# Designing a minibinder for a bacterial transposase family protein

Target, a bacterial transposase family protein: MNQSLLYHAFGVREGYDYVRTEYHHGTVEFHLAVQSRLLICPHCEGRDVIRRGKRFRRIQTVPIGLKPVFLVTEVPRCQCRQCGQVFEVAPLLPRPMSTTPNG

Starting binder: SLIEEFFDKKYEEFKKDLKKTSPKKIENKFLFHIMMMALHFQLFFRKASKEKKEEIKRLMEKHYNLMSKLAKKYGVSPEIIEEFKETLEQIINQ

All structures and binding outcomes here are computed predictions, not measurements.

## Helix 2 and its neighbours

How does the binder fare with Phe32Tyr + Leu39Phe + His40Ser, all in helix 2?

Result: The modelled interaction gets far weaker. In the starting design, our baseline, Phe32 rests against target Tyr18, Leu39 against target Ala9, Phe10 and Ile64, and His40 against target Leu5. The mutant cannot be placed reliably, so its contacts are unknown.

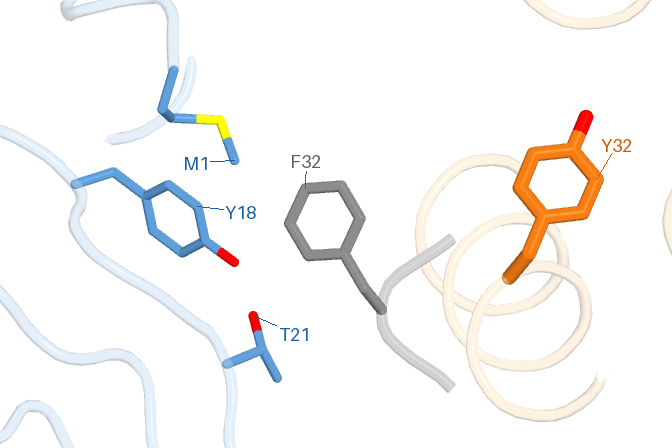
Phe32Tyr overlaid on the baseline pose, with the old side chain gray, the new one orange, and target Met1, Tyr18 and Thr21 blue. Throughout, dashed lines are the polar contacts of just the one model drawn; the discussion ignores those that don't recur across predictions.

What does Leu39Arg + Gln42His + Glu83Lys do?

Result: It comes out far behind in the prediction, with no dependable pose. Baseline Gln42 hydrogen-bonds to the backbone of target Pro63 and Gly65, while Glu83, in helix 4, hydrogen-bonds to target Tyr23 and pairs with target Lys67. Reversing that charge and putting arginine among nonpolar residues may both hurt.

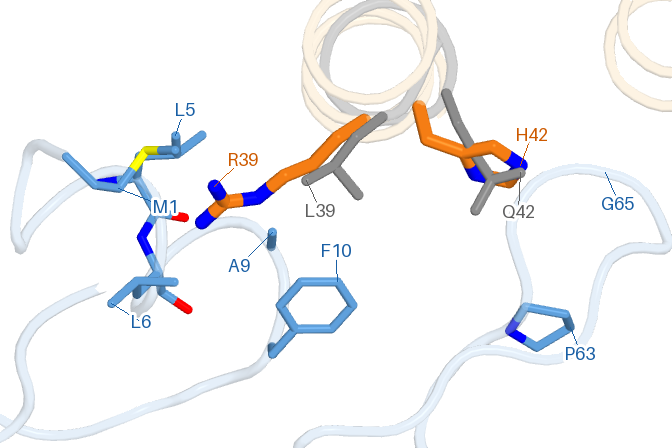
Leu39Arg + Gln42His overlaid on the baseline pose, near target Phe10, Pro63 and Gly65.

What follows from Phe32Met + Glu83Gly + Gln94Leu?

Result: The modelled interaction weakens, and the placement is uncertain. Glycine cannot form Glu83's salt bridge, and leucine lacks the amide of the terminal Gln94, a residue that hydrogen-bonds to the backbone of target Gly65.

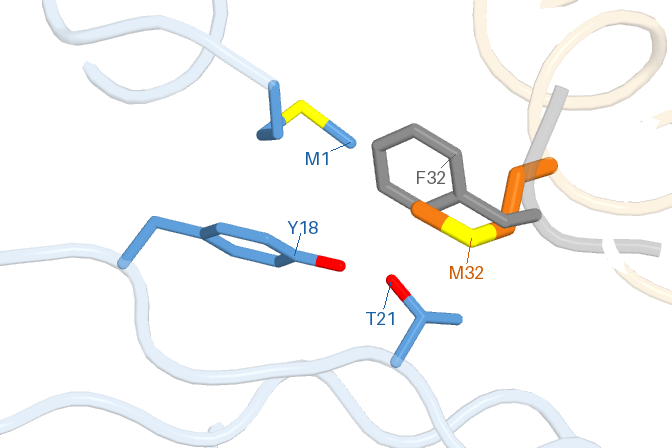
Phe32Met beside target Met1, Tyr18 and Thr21.

How does Gln42Phe + Leu43Thr + Gln90Asn compare?

Result: It falls far behind in the prediction and has no trustworthy pose. Phenylalanine cannot supply Gln42's hydrogen bonds, and asparagine may fall short of the target Leu66 backbone that Gln90 reaches. Leu43 only grazes target His8 in the baseline.

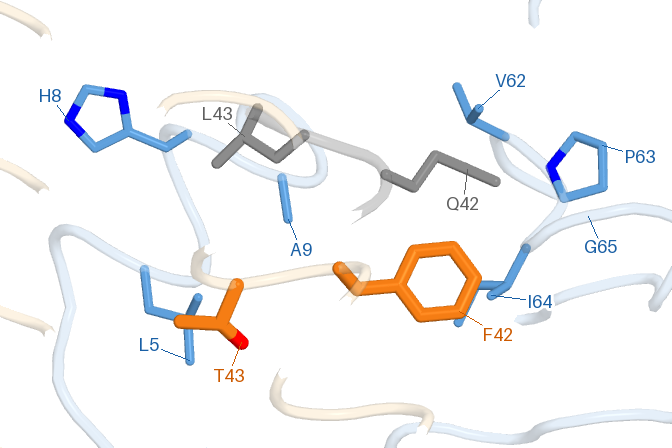
Gln42Phe + Leu43Thr overlaid on the baseline pose, near target His8, Pro63 and Gly65.

What happens with Leu31Val + Ala38Tyr + Arg46Ile + Thr87Phe?

Result: The modelled interaction becomes much weaker, leaving the pose unresolved. Baseline Leu31 and Ala38 brush target Tyr23 and Ile64 respectively, while Thr87 touches target Ile64 and hydrogen-bonds to target Lys67. Two new rings might crowd this region, and Thr87's hydroxyl is gone.

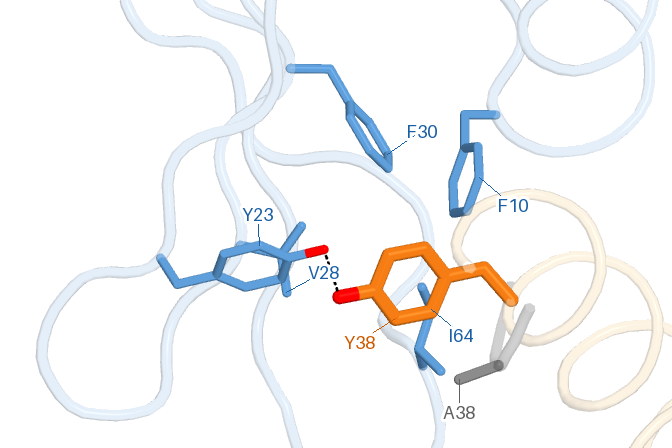
Ala38Tyr with target Phe10, Val28, Phe30 and Ile64.

Where does Leu39Met + Gln42Lys + Arg46Tyr land?

Result: It lands far behind in the prediction, without a reliable placement. Methionine keeps position 39 nonpolar, but lysine may be a poor substitute for Gln42's amide against the target backbone.

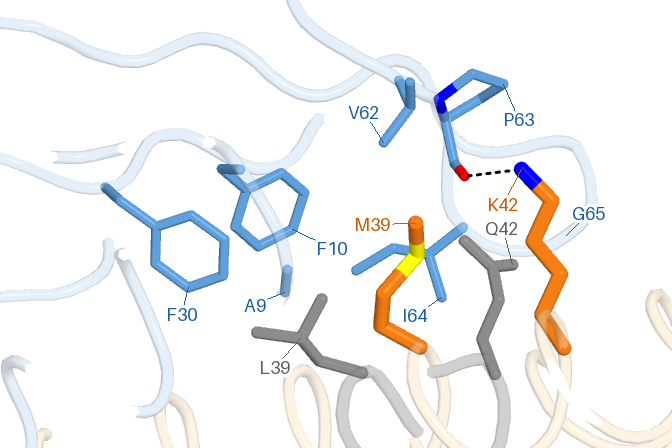
Leu39Met + Gln42Lys with target Phe10, Pro63, Ile64 and Gly65.

What is the effect of Phe32His + Leu39Met + His40Trp?

Result: The modelled interaction gets far weaker, and the new contacts cannot be read. Histidine offers target Tyr18 a more polar partner, while tryptophan may be too bulky beside target Leu5.

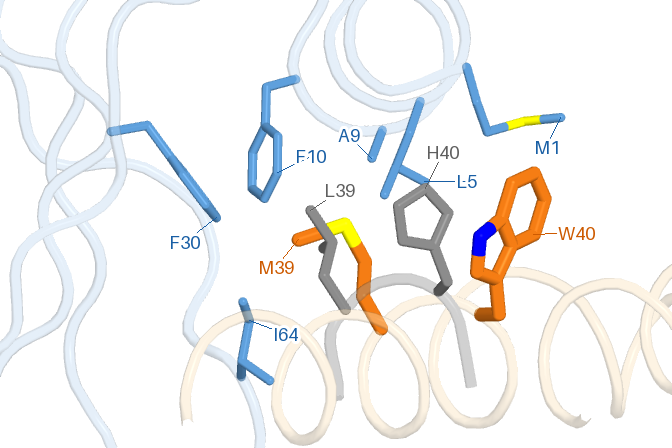
Leu39Met + His40Trp with target Leu5, Ala9 and Phe10.

How does Phe32Ser + Leu39Lys + Leu43Lys + Gln94Val perform?

Result: It comes out behind in the prediction, with its pose in doubt. Plausible costs are losing the ring beside target Tyr18 and bringing a charge toward target Phe10 and Ile64.

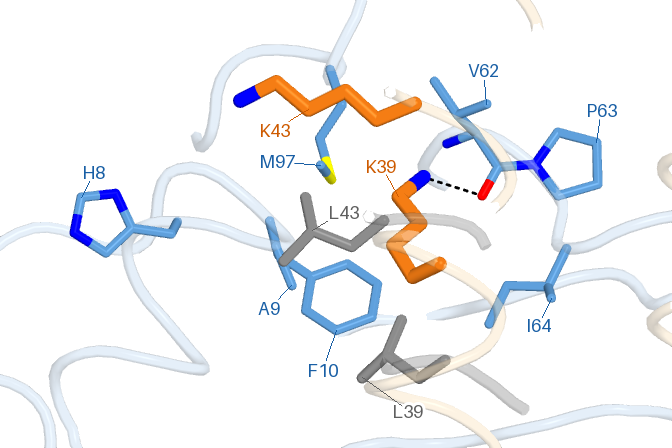
Leu39Lys + Leu43Lys with target His8, Phe10 and Ile64.

## The rim and the nonpolar centre

What does Ala38Lys + Arg46Ser + Ile91Val change?

Result: The modelled interaction is much weaker, with no settled pose. The old contacts do little to explain this: Ala38 and Ile91 only skim target Ile64 and Gly65 respectively, and Arg46 has no consistent target partner.

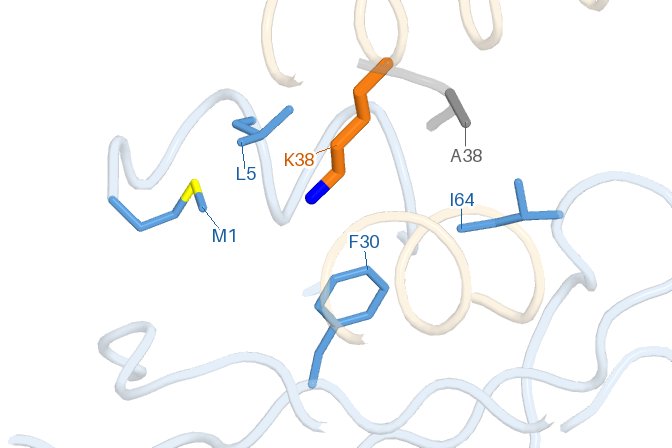
Ala38Lys overlaid on the baseline pose, near target Leu5, Phe30 and Ile64.

What about Met36Phe + Arg46Gln + Lys47Gly + Glu83Pro?

Result: This mutant trails far behind in the prediction and cannot be positioned with confidence. Baseline Met36 fits against target Leu5 and Phe30, where a rigid ring may sit less well. Proline removes Glu83's carboxylate and, like glycine, can destabilize a helix.

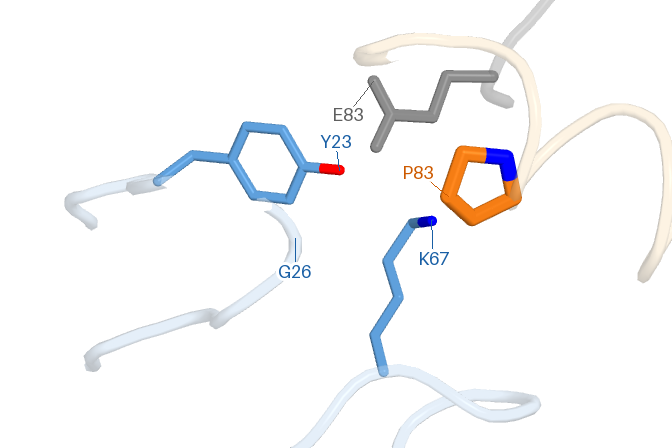
Glu83Pro overlaid on the baseline pose, near target Tyr23, Gly26 and Lys67.

How does Leu31Phe + Leu39Met + Arg46Gly turn out?

Result: The modelled interaction weakens greatly, and no reliable pose shows why. All three mutants containing Leu39Met fare badly, suggesting a poor match to target Phe10 and Ile64, but each carries other mutations.

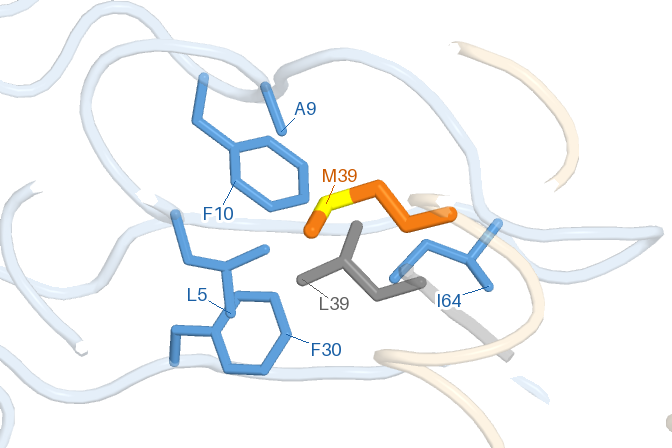
Leu39Met with target Ala9, Phe10 and Ile64.

What happens with Met35Phe + Leu39Ala + Gln90Glu?

Result: The modelled interaction gets far stronger, and this mutant becomes the baseline. Where Met35 meets only target Val28, Phe35 also reaches target Tyr23, Ile64 and Lys67. Ala39, a helical turn away, loses target Ala9 but retains target Phe10 and Ile64. Glu90 keeps glutamine's contacts with target Gly65 and Leu66 and adds a salt bridge to target Lys67.

A broad ring beside a small neighbour may fit this nonpolar surface better, with the charge pair securing its edge. The three contributions cannot be separated.

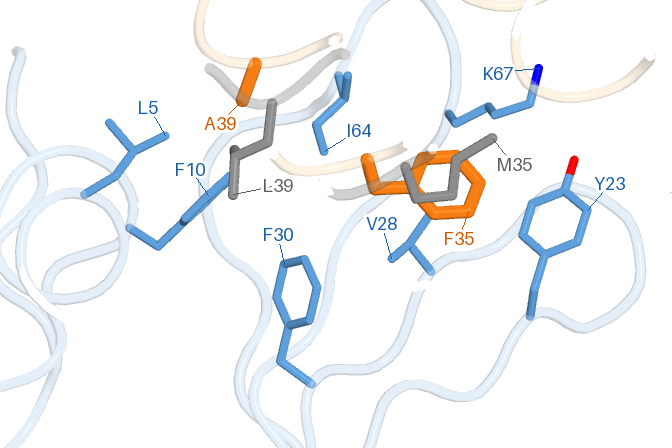
Met35Phe + Leu39Ala with target Phe10, Tyr23, Val28, Ile64 and Lys67.

How does Asn28Lys + Phe32Tyr + Ala39Asn + Glu83Thr compare with this baseline?

Result: It comes out far behind in the prediction, its placement unclear. Baseline Asn28 hydrogen-bonds to target Tyr18 and the backbone of target Thr21, and Phe32 nestles among target Met1, Leu6, Tyr18 and Phe30. The mutations may disturb both sites, while making position 39 polar and removing Glu83's charge.

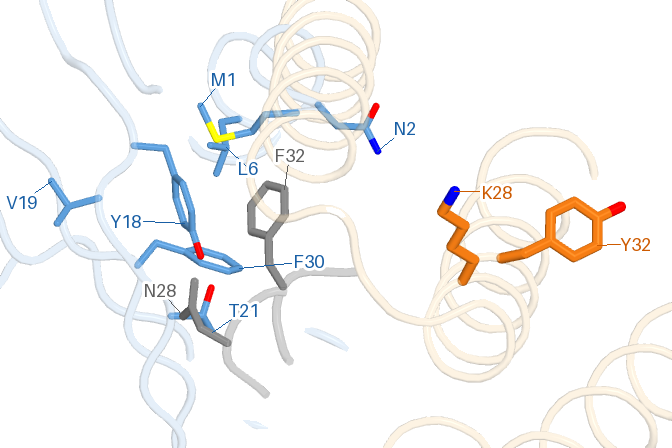
Asn28Lys + Phe32Tyr overlaid on the baseline pose, near target Leu6, Tyr18 and Thr21.

## Around the target's N-terminal helix and Lys67 loop

What does Glu5Ala + Lys10Glu + Lys29Asp + Leu43Lys do?

Result: It comes out ahead in the prediction, and all four mutations join the baseline. In helix 1, Lys10 only grazes target Asn2, whereas Glu10 lies against target Leu5. In helix 2, Lys43 trades leucine's faint touch on target Leu5 for a hydrogen bond to the backbone of target His8. Binder His40 also gains contact with target Ala9.

Binder positions 5 and 29 have no lasting target contact before or after. A closer fit along the target helix is a plausible explanation, though no mutation is tested alone.

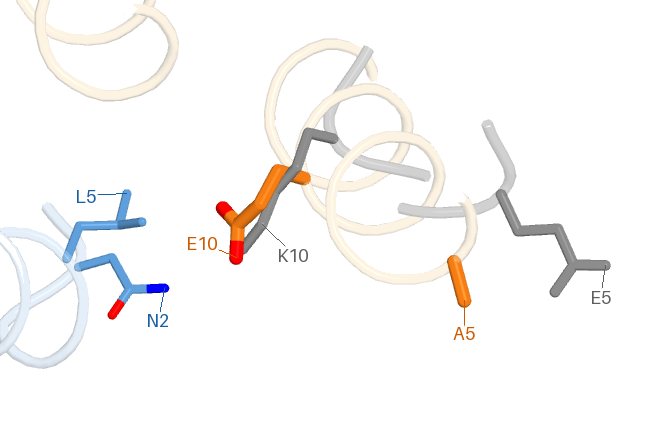
Glu5Ala + Lys10Glu with target Asn2 and Leu5.

What follows from Glu13Ile + Ala39Pro + Glu86Asp?

Result: The modelled interaction gets weaker. The shorter Asp86 loses Glu86's salt bridge to target Lys67. Pro39 retains target Phe10 and Ile64 and adds target Ala9, but may strain helix 2. Binder position 13 makes no steady contact either way.

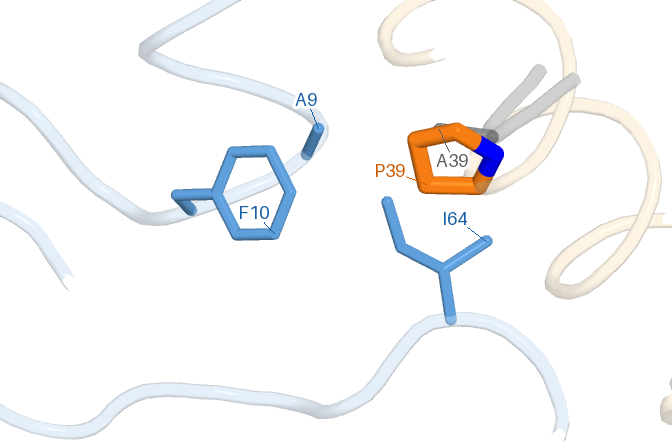
Ala39Pro with target Ala9, Phe10 and Ile64.

Where does Glu10Tyr + Phe35Asn + Ala39Tyr + Glu90Phe land?

Result: It is far behind in the prediction and lacks a credible pose. It removes the ring spanning target Tyr23, Val28, Phe30, Ile64 and Lys67, enlarges position 39 and gives up Glu90's salt bridge. Any of these could contribute.

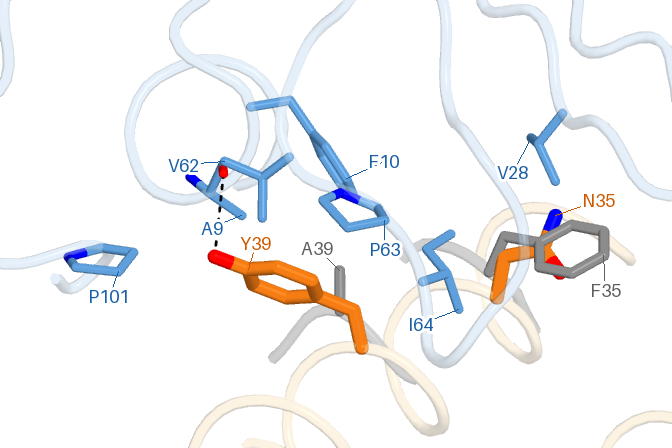
Phe35Asn + Ala39Tyr with target Phe10, Val28 and Ile64.

How does Glu10Lys + Lys43Ile + Glu90Gln fare?

Result: The modelled interaction gets much weaker. Lys10 and Gln90 hold no steady target contacts, and Ile43 touches target Ala9 instead of bonding to target His8. Elsewhere, binder Met37 loses target Leu5, and binder Thr87 and Gln94 lose their hydrogen bonds to target Lys67 and Gly65, suggesting that both flanks loosen. Gln90 does make contacts in the starting design, so its detachment appears to depend on context.

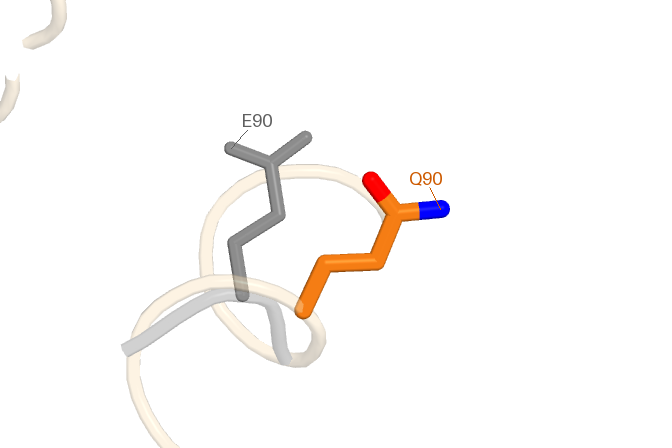
Glu90Gln with the old binder overlaid on the new pose and no target residue near enough to draw.

## The whole interface

The best design carries Glu5Ala + Lys10Glu + Lys29Asp + Met35Phe + Leu39Ala + Leu43Lys + Gln90Glu and comes out far ahead of the start in the prediction.

Final binder: SLIEAFFDKEYEEFKKDLKKTSPKKIENDFLFHIFMMAAHFQKFFRKASKEKKEEIKRLMEKHYNLMSKLAKKYGVSPEIIEEFKETLEEIINQ

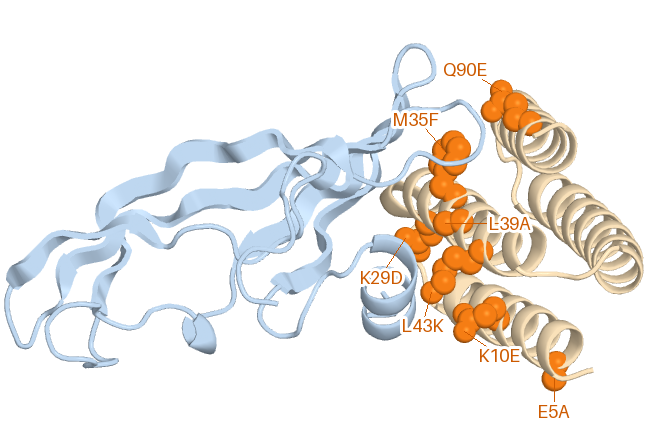
The final complex, with the target pale blue, the binder pale orange and side chains that differ from the start as orange spheres.

Because every mutant combines mutations, preferences at single positions are inferences. The predictions favor a nonpolar face on helix 2: aromatic Phe32 and Phe35, flexible Met36 and small Ala39, together covering target Leu6, Phe10, Tyr18, Val28, Phe30 and Ile64. Binder Glu10, Met37 and His40 cover target Leu5.

Around that centre, they favor hydrogen bonds to the target backbone from Asn28, Gln42, Lys43, Glu90 and Gln94. Target Lys67 is best served by long acidic side chains at binder positions 83, 86 and 90, supported by Thr87's hydroxyl.

They disfavor combinations that put bulky or polar residues at binder positions 38 or 39, replace Phe32 or Gln42, introduce proline or glycine into the contacting helices, or shorten, neutralize or reverse the acids facing target Lys67.